Shaping a minibinder against a DUF1450 protein

The starting design is an 87-residue minibinder set against a DUF1450 domain-containing protein from Effusibacillus. Every structure and binding outcome here is computed, and none has been measured.

The target sequence is: MAIRIEVCQTNLAKHASTAKVFDRLQSEFPNMEFNIEYIEMKCGGICGICKNTPYALVSKKFITGISADNFYENLKKYLLGLLAENPVPR

The starting binder is: SSSSFADLSKEEKLEIIGDMAEQFHDNIKEAIEKGELGEEHKEVVDDLKELIKYVRKGEWSKEVKKLAKKVEKDLKDIGVDVEIEAS

The binder's opening strand lies along the target's Lys42 to Gly44, with binder Phe5 among the target's Met41, Cys43, Ile46, Cys50, Tyr55 and Phe62. The binder's first helix presents Ile16, Asp19, Met20, Gln23, Phe24, Asn27 and Ile28 to a surface centered on the target's Lys61 to Ile66, and its tail rests near the target's Gly48, Ile49 and Asn52. Each candidate alters the working design, the best so far, which begins as this one. Changes are always to the binder, and target residues are identified as such.

The first candidate changes Lys13 to Glu, Phe24 to Met and Asp81 to Phe, yielding a binder predicted to grip less firmly. The Phe24 ring covered the target's Thr64, Gly65 and Ile66, whereas methionine only grazes Ile66. Phe81 loses the backbone hydrogen bond to target Asn52, though Glu13 gains one to the backbone of target Gly45. A flat ring plausibly covers the surface around a glycine better than a flexible chain does, but any of these changes could contribute.

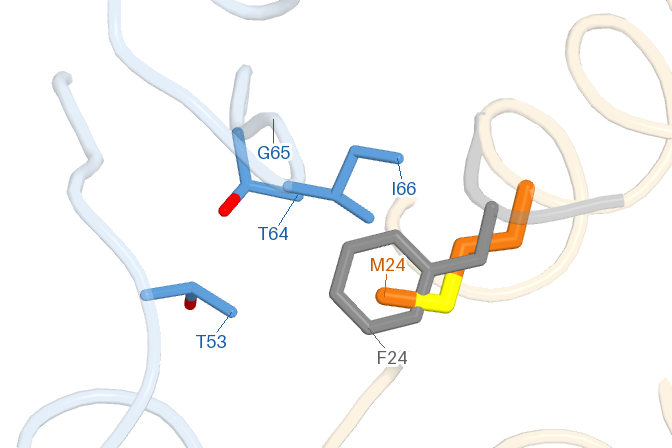
Phe24 to Met near target Thr64, Gly65 and Ile66, with the old side chain gray, the new one orange and target residues blue. In every panel, a dashed line is a polar contact in that particular model; the text counts only contacts that most of the models share.

Next, Gln23 to Asn and Glu50 to Asp go up against the working design, and the predicted advantage lies heavily with the working design. The candidate finds no reliable placement on the target. Glu50 had no lasting contact, but Gln23 hydrogen-bonded to the backbone of the target's Phe62 and Thr64 and leaned on its Asn74. Asparagine carries the same amide one carbon closer in, perhaps too short to reach both backbone partners.

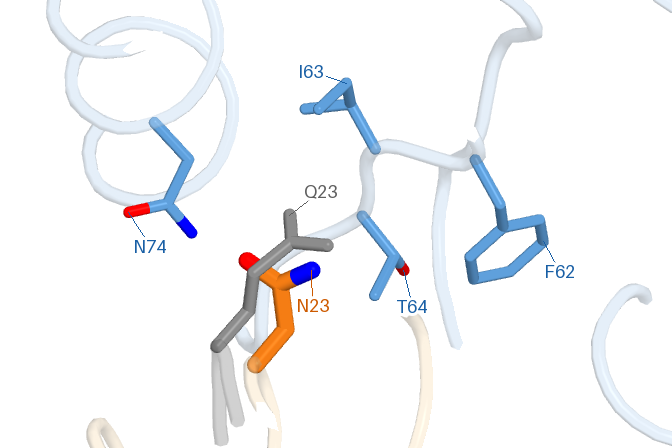
Gln23 to Asn beside target Phe62, Thr64 and Asn74.

With Phe5 to Pro, Lys13 to Arg and Gln23 to Gly, predicted affinity falls sharply, and again the binder's position is uncertain. Lys13 only brushed the target, so the other changes are likelier causes. Proline removes the ring from a hydrophobic patch and lacks the backbone NH that strands use for pairing, while glycine removes the Gln23 amide and tends to destabilize helices.

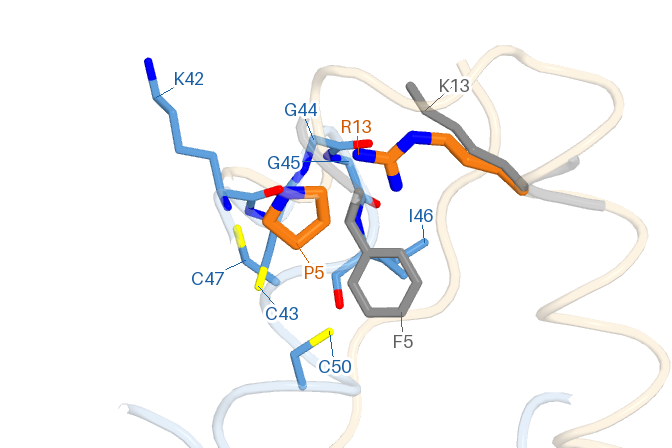
Phe5 to Pro and Lys13 to Arg near target Lys42 to Cys47, with the candidate laid onto the earlier pose.

Changing Ala6 to Arg and Asn27 to Tyr renders the binder stickier in the prediction. Tyr27 gives up a hydrogen bond to target Asn74 but still lies against the target's Ile66 and Asn70, where a broad ring may bury more surface. Arg6 touches target Lys42 only lightly, losing the backbone pairing alanine had, and Phe5 leaves its hydrophobic patch. Meanwhile, binder Lys13 meets target Gly45, and binder Glu83 gains a backbone bond to target Gly48. With contacts both gained and lost, the cause is unclear. Both changes enter the working design.

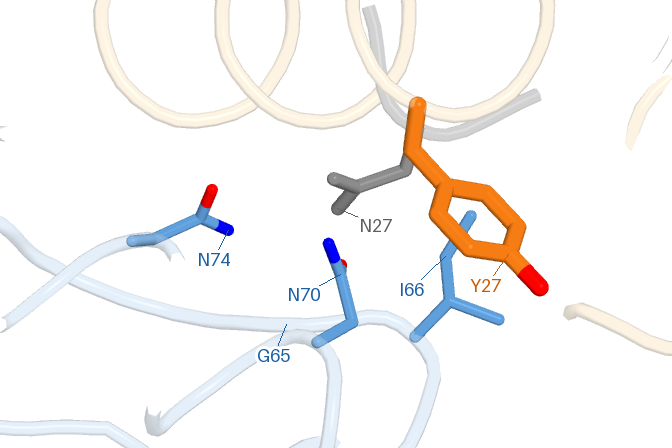
Asn27 to Tyr near target Ile66, Asn70 and Asn74.

Relative to this new working design, Phe5 to Met with Arg6 back to Ala seems to leave predicted complex formation about the same. Met5 is as loosely engaged as Phe5 had become, and Ala6 rests on target Lys42. This hints that Tyr27 mattered more than Arg6 in the previous gain, although Met5 clouds the comparison. The working design keeps Phe5 and Arg6.

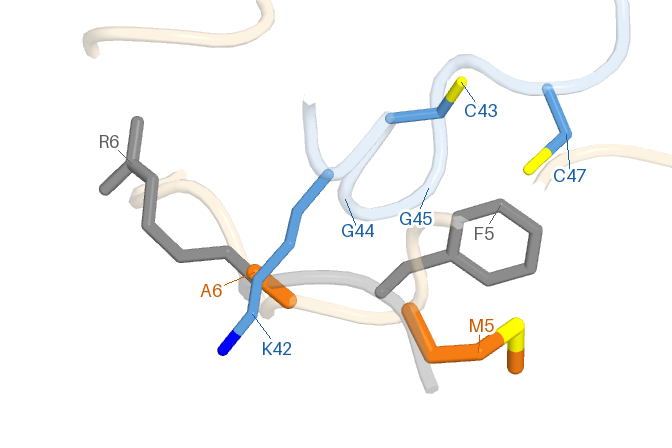
Phe5 to Met and Arg6 to Ala beside target Lys42, Cys43 and Gly44.

The pairing of Asp19 to Asn and Val82 to Phe is predicted to hurt badly. Neutral asparagine keeps the hydrogen bond to the backbone of target Phe62 but loses the salt bridge to target Lys61. Val82 sat against target Ile49, which the bulkier ring hardly reaches. The binder shifts, and its Leu8 and Ile16 leave target Ile46. Lost charge, excess bulk or both could be responsible.

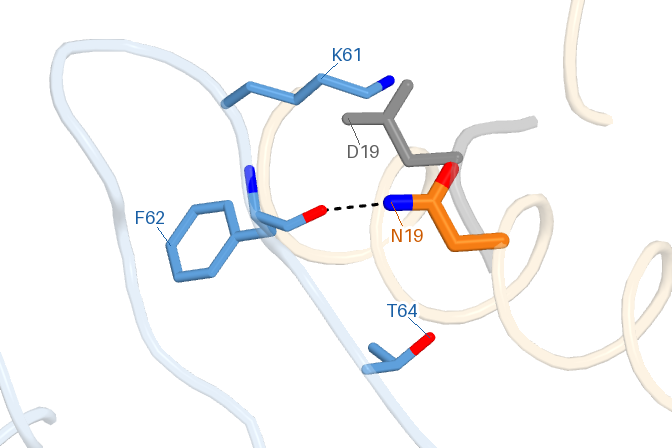
Asp19 to Asn near target Lys61, Phe62 and Thr64.

Phe5 to Met with Gln23 to Asn yields a binder expected to hold the target far less firmly. Met5 lies on target Lys42. Asn23 still bonds to the backbone of target Thr64, but loses the bond to the target's Phe62 and the contacts with its Ile63 and Asn74. Since Met5 appeared earlier in a neutral candidate, the shortened amide is the stronger suspect.

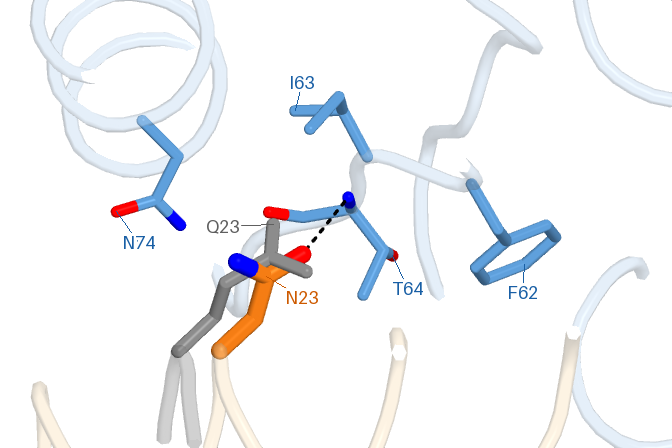
Gln23 to Asn alongside target Phe62, Ile63, Thr64 and Asn74.

Setting Ser4 to Ala and Leu8 to Val against the working design gives a predicted tie. Ala4 picks up target Ile39 and pairs with the backbone of target Glu40, and binder Asp7 forms a salt bridge to target Lys42. Val8, however, loses leucine's backbone bond to the target's Gly44 and its contact with Ile46. The strand appears to trade one set of contacts for another, and neither change is kept.

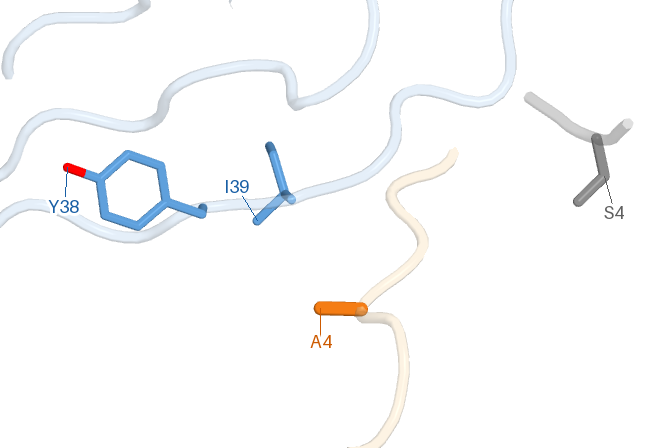
Ser4 to Ala near target Tyr38 and Ile39, with the old binder laid onto the new pose.

For the candidate carrying Phe5 to Ser and Tyr27 to Leu, computed affinity drops steeply. Ser5, replacing a loosely held ring, bonds to the backbone of target Glu40. Leu27 keeps the target's Ile66 but loses its Asn70, while binder Gln23 and Phe24 also shed contacts. The tyrosine may help seat this end of the helix, although its effect cannot be separated from that of Ser5.

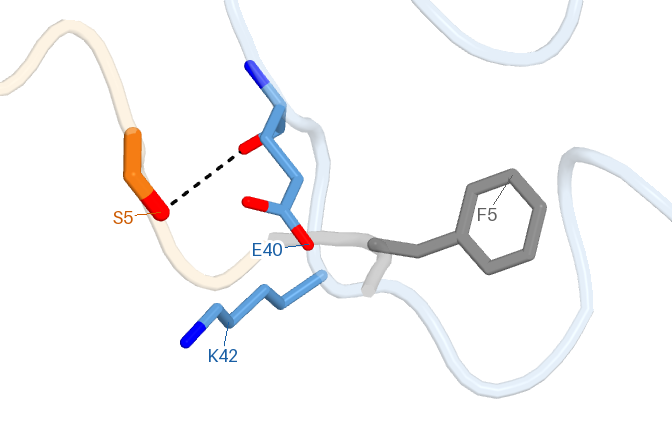
Phe5 to Ser near target Glu40 and Lys42, with the old binder laid onto the new pose.

Together, Phe5 to Tyr, Arg56 to Val and Asp81 to Asn make the modelled binder less sticky. Tyr5 gains contact with the target's Glu40 and Lys42, Val56 removes a positive charge near target Lys61, and Asn81 preserves the backbone bond to target Asn52. These look harmless or helpful, so the contacts explain little. One visible cost is the backbone bond from binder Glu83 to target Gly48.

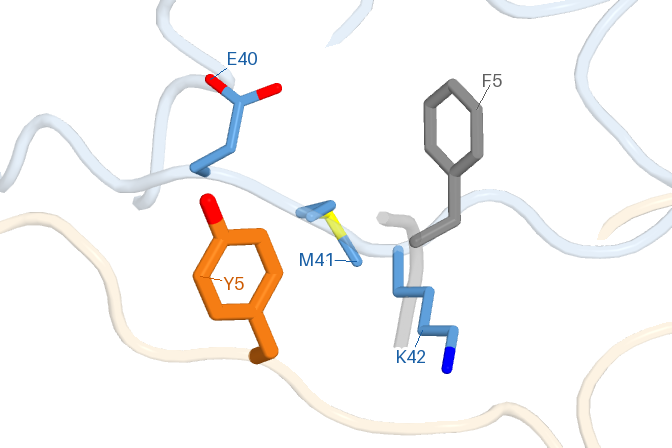
Phe5 to Tyr beside target Glu40, Met41 and Lys42, with the old binder laid onto the new pose.

Asp19 to Phe with Gln23 to Trp is predicted to strongly disfavor complex formation, and no dependable binding arrangement emerges. The original side chains supplied the salt bridge to target Lys61 and hydrogen bonds to the backbone of the target's Phe62 and Thr64. Large rings probably cannot reproduce that polar geometry and may crowd the helix away.

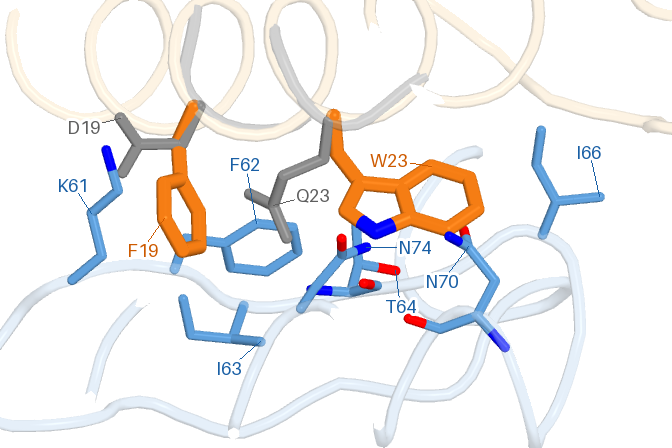
Asp19 to Phe and Gln23 to Trp near target Lys61 to Thr64 and Asn74, with the candidate laid onto the earlier pose.

The combination of Leu8 to Ile, Ile28 to Lys and Glu85 to Lys seems to hurt predicted binding greatly. Ile8 trades the target's Gly44 and Ile46 for its Met41 to Cys43, and Lys85 settles against target Gly45. Lys28 loses the contact isoleucine made with target Ile66. A charged side chain is a poor partner for that greasy residue, making it a plausible, though unisolated, cause.

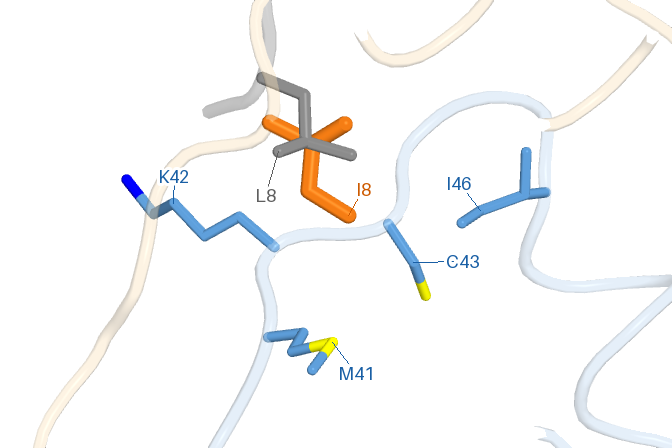
Leu8 to Ile near target Met41, Lys42, Cys43 and Ile46, with the old binder laid onto the new pose.

Asp7 to Phe, Leu8 to Asn and Ile16 to Thr yield a binder predicted to grip more firmly. Asp7 scarcely met the target, but Phe7 nestles among the target's Cys43, Ile46, Tyr55, Leu57 and Phe62 and pairs with its Gly45 backbone. This is largely the patch Phe5 once occupied. Asn8 bonds to the backbone of target Gly44, Thr16 retains the target's Ile46 and Phe62, and binder Ser2 and Ser4 gain backbone bonds to the target strand. Refilling the hydrophobic patch is an attractive explanation, but the changes came together. All three join the working design.

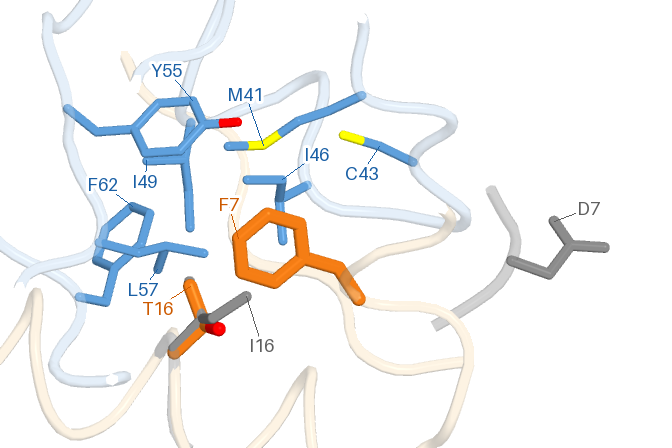
Asp7 to Phe and Ile16 to Thr among target Cys43, Ile46, Tyr55, Leu57 and Phe62, with the old binder laid onto the new pose.

Ser2 to Ala, Ser9 to Thr and His41 to Tyr come out level with this working design in predicted binding. Binder positions 9 and 41 have no stable target contact before or after. Ala2 loses the backbone bond to target Glu40, suggesting that the strand's tip contributes little. None of these changes is carried forward.

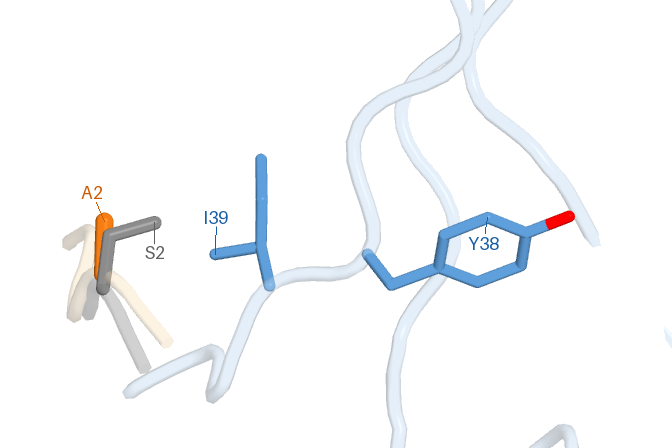
Ser2 to Ala near target Tyr38 and Ile39.

With Ser4 to His, Lys13 to Val and Met20 to Glu, modelled affinity decreases. His4 touches target Ile39 but loses the backbone bond to target Glu40, and Val13 meets target Gly45. Met20 spanned the target's Ile49, Phe62 and Thr64, while glutamate keeps only Ile49. Placing a charge on this mostly nonpolar surface is probably costly, though weakened strand pairing could matter too.

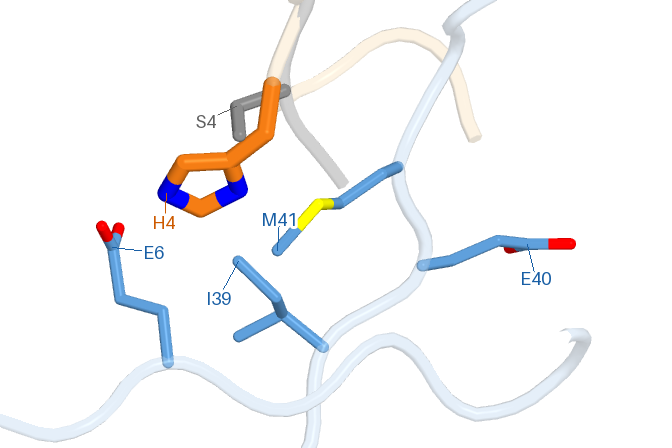
Ser4 to His near target Glu6, Ile39, Glu40 and Met41.

Phe7 to Val, Asp19 to Tyr and Glu83 to Leu render the binder much less sticky in the model. Valine still touches the target's Cys43 and Ile46 but falls short of its Tyr55, Leu57 and Phe62. Tyr19 stays against the target's Lys61 and Phe62 without the salt bridge or hydrogen bond, and Leu83 loses the backbone bond to target Gly48. All three parts of the interface suffer, so no single change can take the blame.

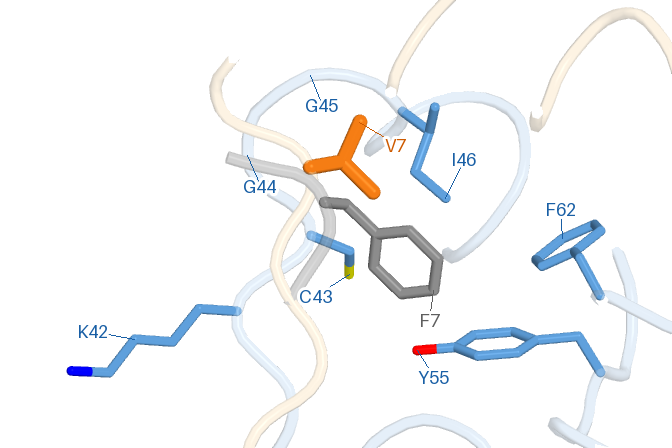
Phe7 to Val near target Cys43, Ile46, Tyr55 and Phe62.

Relative to the working design, Ser2 to Ala with Glu43 to Lys leaves predicted complex formation essentially unaffected. Binder position 43 stays clear of the target with either charge, and Ala2 again gives up the bond to target Glu40 at no apparent cost. The working design stands.

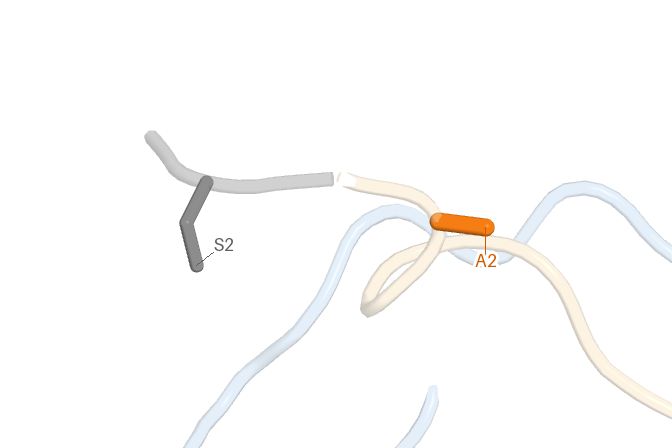
Ser2 to Ala, with the old binder laid onto the new pose and no target residue close enough to draw.

The best design overall carries Ala6 to Arg, Asp7 to Phe, Leu8 to Asn, Ile16 to Thr and Asn27 to Tyr. It is predicted to bind far better than the start, with a confidently modelled interface. Its sequence is: SSSSFRFNSKEEKLETIGDMAEQFHDYIKEAIEKGELGEEHKEVVDDLKELIKYVRKGEWSKEVKKLAKKVEKDLKDIGVDVEIEAS

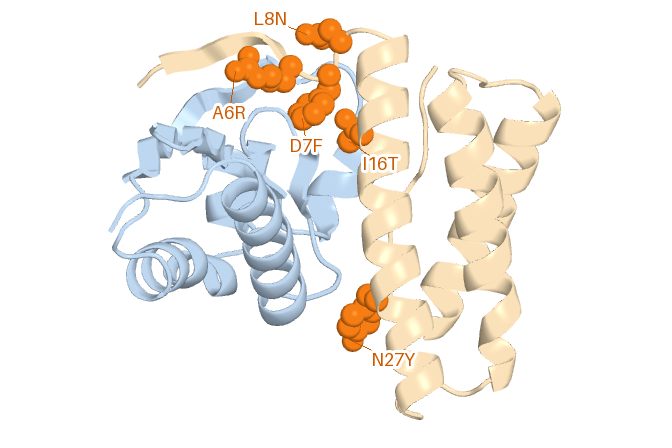
The final complex, with the target pale blue, the binder pale orange and side chains that differ from the start as orange spheres.

For this target, the predictions favor a binder strand paired along the target's Glu40 to Gly45, with a large hydrophobic side chain, here Phe7, reaching the patch around the target's Ile46, Tyr55 and Phe62. On the binder helix, they favor an acid at position 19 for target Lys61 and a full-length glutamine at 23 for the backbone of the target's Phe62 and Thr64. They also favor nonpolar Met20 against target Ile49, and Phe24, Tyr27 and Ile28 around target Ile66. The binder's tail appears best with compact Val82 and its backbone bonds to the target's Gly48 and Asn52 intact.

Most changes were tested in groups, so the cautions are inferences: avoid shortening or enlarging Gln23, neutralizing Asp19, putting charges at positions 20 or 28, and shrinking the rings at 7, 24 and 27. Binder positions 2, 9, 41 and 43 appear to leave room for variation.